Q: The target is a DUF1287 domain-containing protein from Campylobacter.

Target sequence: MKKAYKNIDNRLVFNIATYVQCTEFDVSDDTFLPGDIVTWMLPRNLPHIGVISDKFEGQTPLVIHNIGSGVQEENILYNYKITGHFRLK

Starting binder sequence: MSPIENAYLFVDAGEILYEKFGKDNNPRARELADRAEEILDGADDEDAEELEEFGTTVEEALAIVKRLQ

This is the structural model for those sequences.
Amino acid sequence: MKKAYKNIDNRLVFNIATYVQCTEFDVSDDTFLPGDIVTWMLPRNLPHIGVISDKFEGQTPLVIHNIGSGVQEENILYNYKITGHFRLK
Amino acid sequence: MSPIENAYLFVDAGEILYEKFGKDNNPRARELADRAEEILDGADDEDAEELEEFGTTVEEALAIVKRLQ
């Protein structure tokens, strides 16, 4: 970040596409493929990241993510506000 | 999101891609690791403090990066 964005909430704009080649999907897009990267904003403005699994619970894909106790594969895709959805090339 | 927050997220996603989607030839994990390394190499004391709020350190994050490369 070059300047001034600390005076504006830069969490509204920021995404992985700034740094790596990827396809960026609208956060309302409900089609998720295995290997897709999803980001959330957890409580207290904590950014979080996970990878879409090839496993499901019902119709919802599981998410592979790293928490304090290690890597987990859980049904949390819709538990928090999705802030980004990306597919790397 | 600050550059160091991106580096934190890149390390997490890269490790997951590496472990779950192809350990031996995962250019996506490597690209994330490369970008994270660039940011981590320039980290100052404030960046290190921010990483501690996420539960990691510059040294720990770089060790993961090197495994992904």

A: All structures and binding outcomes discussed here are computed predictions, not measurements.

Q: What does F10->M + F21->N + R28->W do to the starting binder?

A: It is expected to reduce affinity greatly. Originally, F10 and F21 on binder helix 1 cover target I16 and Y19 and the patch around target P34 and V51, while R28 on helix 2 hydrogen-bonds to the backbone of target L88. The variant has no reliable placement, so the cause is unclear. The starting binder remains the parent, meaning the best design so far, on which each trial builds.

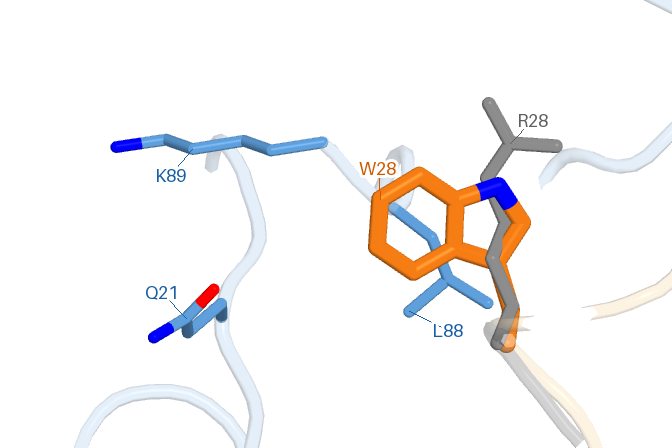
Binder R28->W near target Q21, L88 and K89, with the old side chain gray, the new one orange and target residues blue. The close-ups each come from a single predicted structure, whose polar contacts are dashed; the discussion ignores those that don't recur across predictions.

Q: How about F10->Y + D12->N?

A: This pair is expected to reduce affinity. Tyrosine adds a hydroxyl to the ring lying against target I16 and Y19, and asparagine removes a charge at the edge of target I49 and N66. Burying that hydroxyl could be costly, but the variant's position is too uncertain to tell.

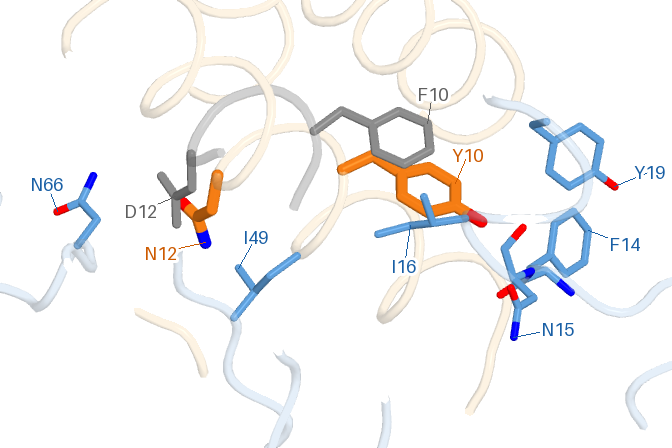
Binder F10->Y + D12->N with target I16, Y19, I49 and N66.

Q: And E5->Q + F21->M + R28->K?

A: Together they are expected to enhance affinity greatly, and this variant becomes the parent. Binder M21 keeps target P34 and V51 but gives up G35 and I64, while neighboring binder K20 gains target V71. Binder K28 rests on target L88 without arginine's hydrogen bond, and binder Q5 grazes target P47. Flexible methionine may fit its nonpolar patch better than a rigid ring, though no substitution can be credited alone.

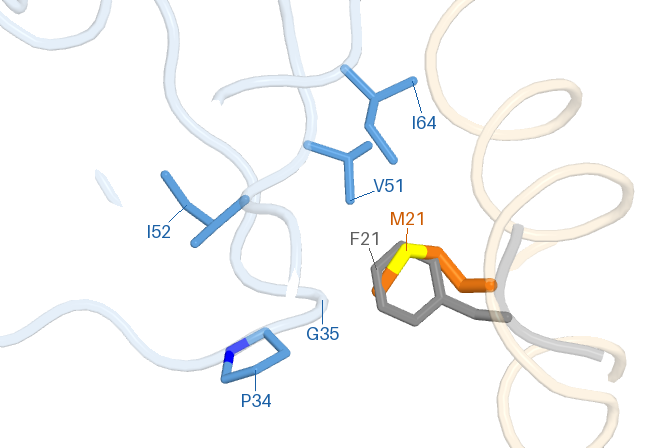
Binder F21->M beside target P34, G35, V51 and I64.

Q: What comes of D12->G + A13->L + R35->H?

A: A large drop in affinity is expected. Binder L13 reaches target I37 as well as I49, and binder H35 trades target V20 for a hydrogen bond to the target Y19 backbone. Despite other gains, binder L17, M21 and L32 lose target V51, P34 and L88, respectively. The bulkier leucine may wedge that region away, and glycine may weaken helix 1.

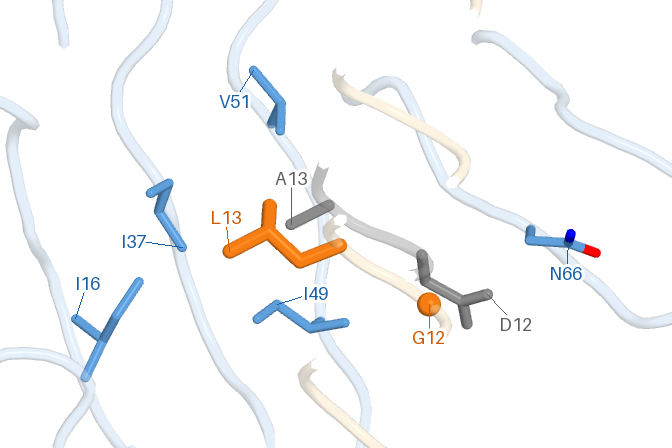
Binder A13->L + D12->G with target I37, I49, V51 and N66.

Q: What about P3->F + L9->V, early in helix 1?

A: These are expected to reduce affinity sharply. The parent's L9 lies across target P47, H48 and I49, while its P3 only brushes target Y19. Valine is shorter and less suited to a helix, which may matter, but no dependable model of the new complex emerges.

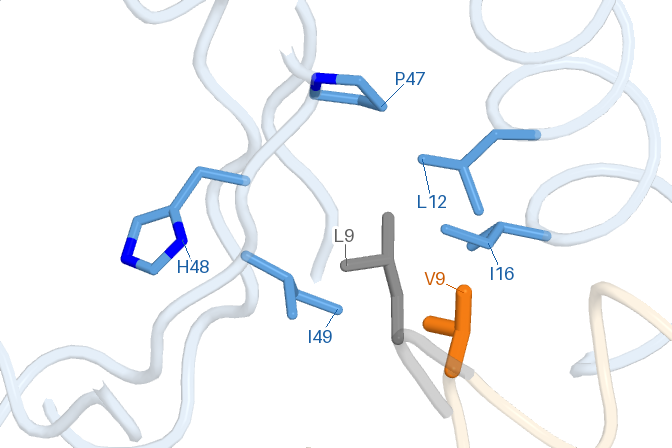
Binder L9->V facing target P47, H48 and I49.

Q: How does L17->I + A43->G fare?

A: Expected affinity falls steeply. Binder L17 sits against target V51, whereas isoleucine only skims target I37, so branching nearer the backbone may spoil the fit. Binder position 43 lies in a loop with no lasting target contact before or after, so any effect of glycine is probably indirect.

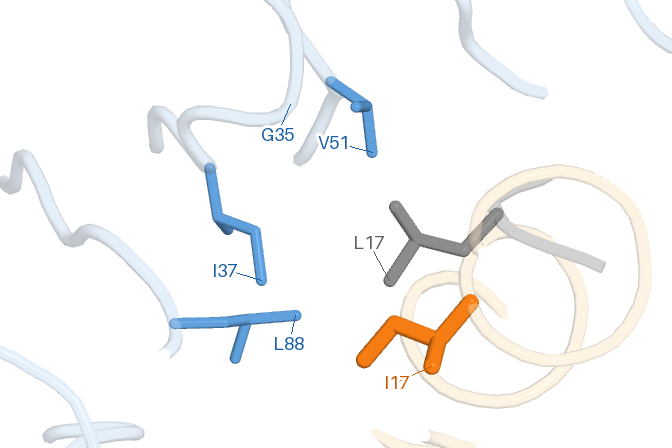
Binder L17->I near target I37 and V51.

Q: What happens with M1->W + D12->H + D44->W?

A: The set is expected to reduce affinity substantially. Binder W1 keeps target F14 and P47 and exchanges V13 for M41. Binder H12 meets target N66, and binder W44 meets target K3, where the aspartates had made only glancing contacts. These contacts do not explain the loss.

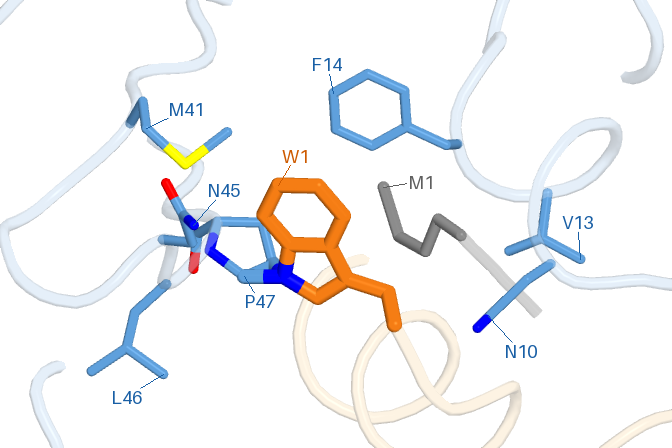
Binder M1->W among target V13, F14, M41 and P47.

Q: And Q5->N + K28->F?

A: Affinity is expected to be much reduced. The parent's Q5 lightly touches target P47, and its K28 leans on target L88. A phenyl ring might seem a good partner for leucine, but the variant cannot be placed with confidence, leaving the reason open.

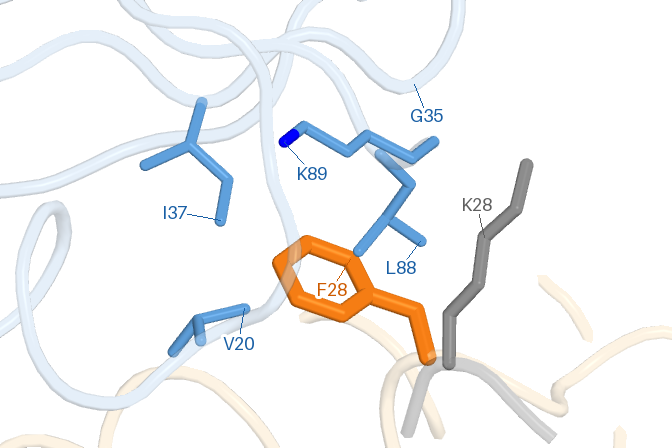
Binder K28->F near target V20, I37 and L88.

Q: What is the effect of D12->G + K28->L + L32->N?

A: It is expected to reduce affinity greatly. On helix 2, the parent's L32 nestles among target I16, V20 and L88. A polar amide probably suits that greasy cluster poorly, although the new contacts are uncertain and the other substitutions may contribute.

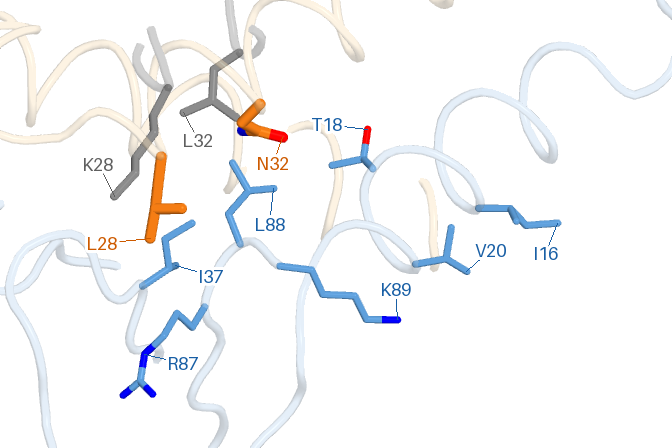
Binder K28->L + L32->N with target I16, V20, I37 and L88.

Q: How about F10->L + L17->V + A43->G?

A: Here the prediction is a large reduction in affinity. Binder L10 loses the ring's contact with target Y19 and hardly reaches target I16. Binder V17 still meets target V51, but binder K20 lets go of target V71. Shrinking both helix 1 side chains plausibly loosens the packing.

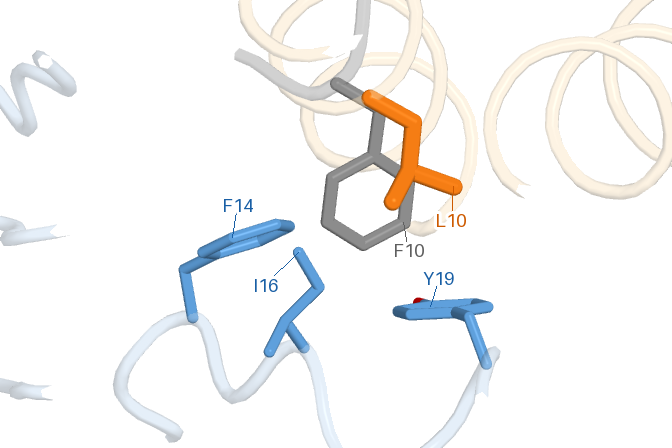
Binder F10->L beside target F14, I16 and Y19.

Q: What does E31->N + L32->K + A43->G give?

A: This trial is expected to reduce affinity severely. The parent's E31 touches target V20 and hydrogen-bonds to the target Q21 backbone, which shorter asparagine may not reach. Lysine would put a charge where binder L32 meets target I16, V20 and L88. Both explanations are tentative, since the variant's binding geometry is unresolved.

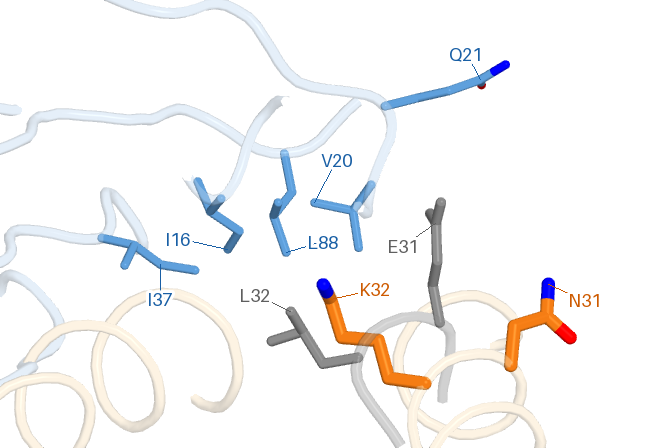
Binder L32->K + E31->N, laid onto the parent's pose, with target I16, V20, Q21 and L88.

Q: And N6->S + L32->I?

A: Affinity is expected to stay about the same, so the parent is kept. Binder position 6 shifts from target Y19 to F14, and binder I32 holds target V20 but not I16 or L88. Elsewhere, binder F10 moves from target Y19 to I49, binder A13 and F54 gain target I37 and P47, and binder M1 loses target F14. The gains and losses may cancel.

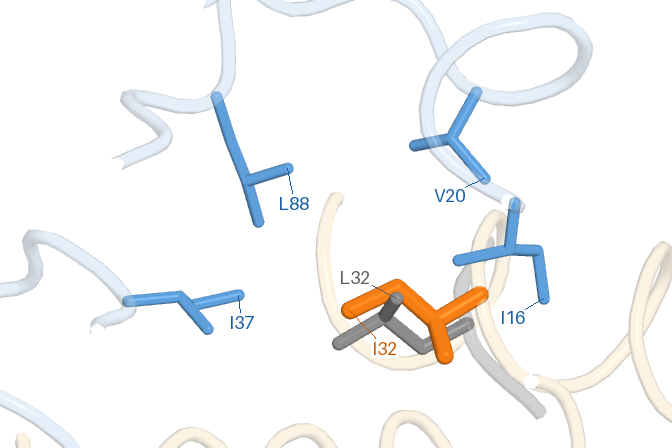
Binder L32->I with target I16, V20, I37 and L88.

Q: What about L17->E + L32->K?

A: The two are expected to reduce affinity by a wide margin. Both leucines face nonpolar target side chains: V51 for the first, and I16, V20 and L88 for the second. No trustworthy arrangement is predicted, but stripping water from charged groups to bury them there is a likely penalty.

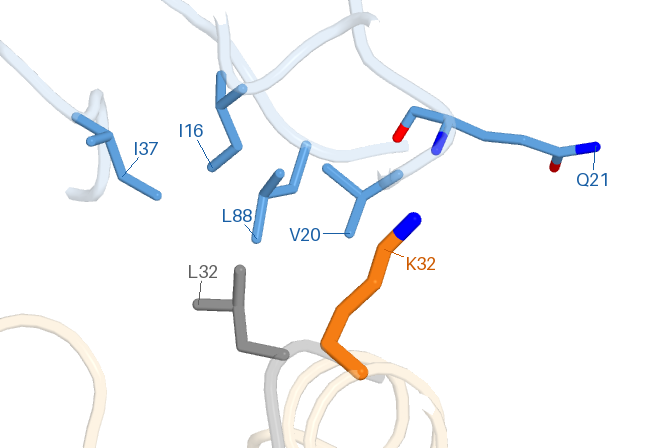
Binder L32->K, overlaid on the parent's pose, near target I16, V20 and L88.

Q: How does N6->I + F10->M turn out?

A: It is expected to enhance affinity strongly, and both substitutions pass into the new parent. Where binder N6 met only target Y19, isoleucine spreads across target F14, N15, I16 and Y19. One helical turn along, binder M10 keeps target Y19 but leaves I16. Binder M1 and E31 lose target F14 and V20, respectively. Isoleucine may fill this largely hydrophobic patch while methionine makes room, but their contributions cannot be separated.

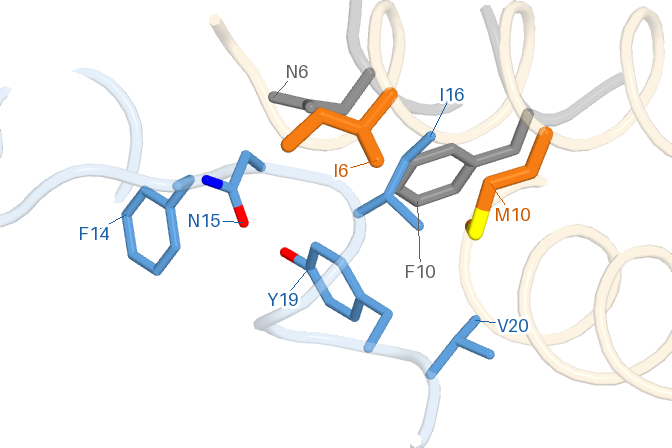
Binder N6->I + F10->M with target F14, N15, I16 and Y19.

Q: What follows from P3->L + L32->I + F54->M?

A: Much lower affinity is expected. Binder position 3 moves from target Y5 to Y19, and position 32 swaps target I37 for I16. On helix 3, binder M54 loses the ring's contact with target P47. Binder E31 regains target V20 and Q21, but binder I6 slips off target N15 and I16, perhaps because the new leucine crowds that patch.

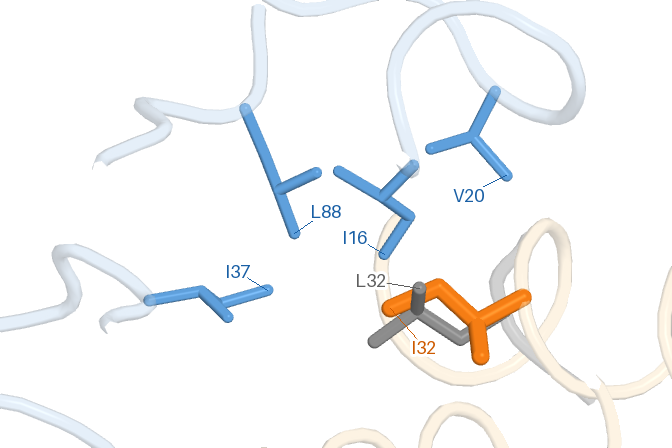
Binder L32->I among target I16, V20, I37 and L88.

Q: And M10->F + R35->K?

A: That combination is expected to reduce affinity greatly. The restored binder F10 touches target I16, Y19 and V20, yet binder I6 loses target N15 and I16, and binder D12 loses target I49. Binder K35 keeps target Y19 but not V20. The ring may compete with isoleucine for space, though losing arginine could matter as much.

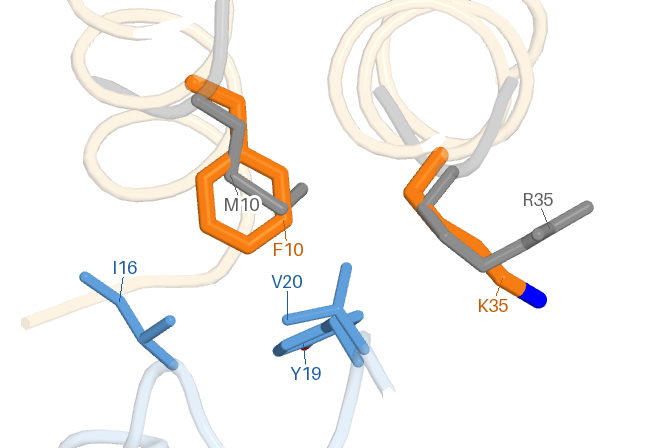
Binder M10->F + R35->K around target I16, Y19 and V20.

Q: What does L32->I + D44->E + F54->Y do?

A: It is expected to reduce affinity. Binder I32 retains target L88 but loses V20 and I37, and binder loop position 44 gives up a faint contact with target K6. Binder Y54 adds target L46 to P47, and binder M1 and E31 gain hydrogen bonds to the target backbone. Thinner packing at position 32 might outweigh these gains, but isoleucine is tolerated alongside N6->S, so the cause is uncertain.

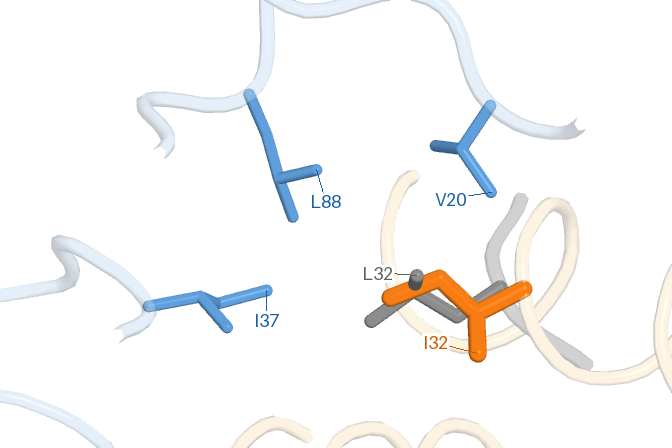
Binder L32->I next to target V20, I37 and L88.

Q: How about M1->L + I16->Q?

A: A steep loss of affinity is expected. The parent's M1 touches target N15 and P47, and its I16 sits against target V51, I64 and H65. Polar glutamine probably matches that mostly nonpolar surface badly, though the variant is not positioned reliably enough to show it.

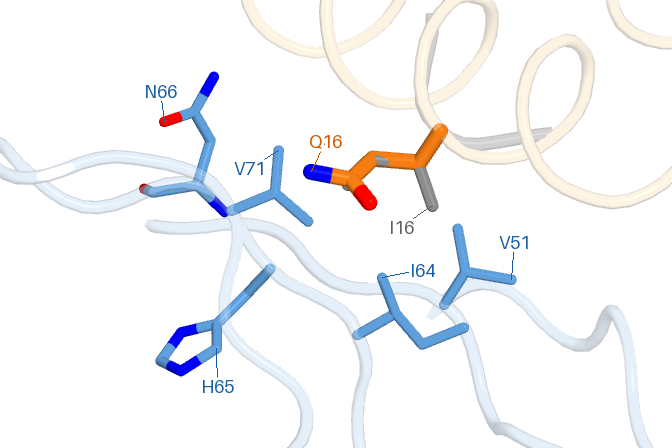
Binder I16->Q, superimposed on the parent's pose, with target V51, I64 and H65.

Q: And I6->M + D12->S + K20->V?

A: These are expected to reduce affinity. Binder M6 keeps target N15, I16 and Y19 but misses F14, and binder S12 only grazes target I49 and N66. Binder V20 holds target I64 but lacks lysine's reach to target V71. These losses may add up, even though binder E31 recovers target V20 and Q21.

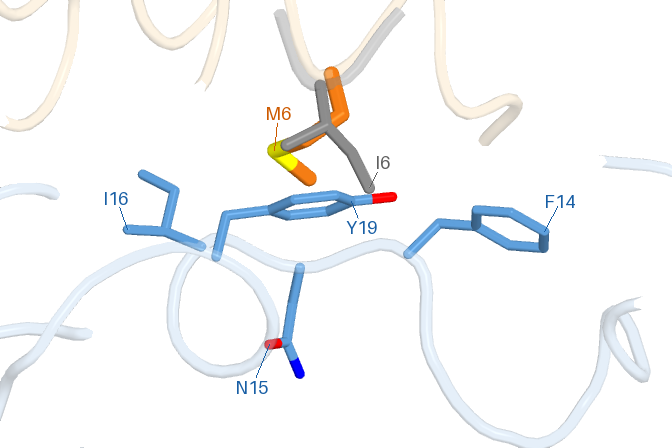
Binder I6->M beside target F14, N15, I16 and Y19.

Q: Which design is best overall?

A: The one carrying E5->Q + N6->I + F10->M + F21->M + R28->K, which together are expected to enhance affinity greatly over the start. Its interface is predicted with confidence.

Final sequence: MSPIQIAYLMVDAGEILYEKMGKDNNPKARELADRAEEILDGADDEDAEELEEFGTTVEEALAIVKRLQ

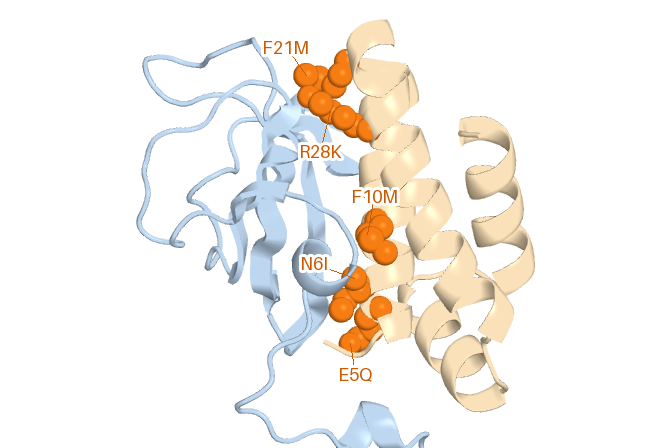
The whole final complex, with the target pale blue, the binder pale orange and side chains that differ from the start as orange spheres.

Q: So what does this target want from a binder?

A: The predictions favor a closely fitted nonpolar face on helix 1. Binder I6 with flexible M10 covers the target patch from F14 to Y19. Binder L9 and small A13 lie over target I49, binder I16, L17 and M21 surround target V51, and the long chain of binder K20 spans target I64 and V71.

On helix 2, they favor leucine at binder position 32 against target V20, I37 and L88, flanked by binder K28 on target L88 and binder R35 on target Y19 and V20. Helix 3 adds binder F54 on target P47 and a salt bridge from binder D47 to target K6.

They disfavor variants with polar or charged residues at binder positions 16, 17 and 32, beta-branched residues at 9 and 17, extra bulk at 13, or glycine at 12 or 43. Every trial combines substitutions, so these preferences are inferred, and added contacts alone do not ensure higher predicted affinity.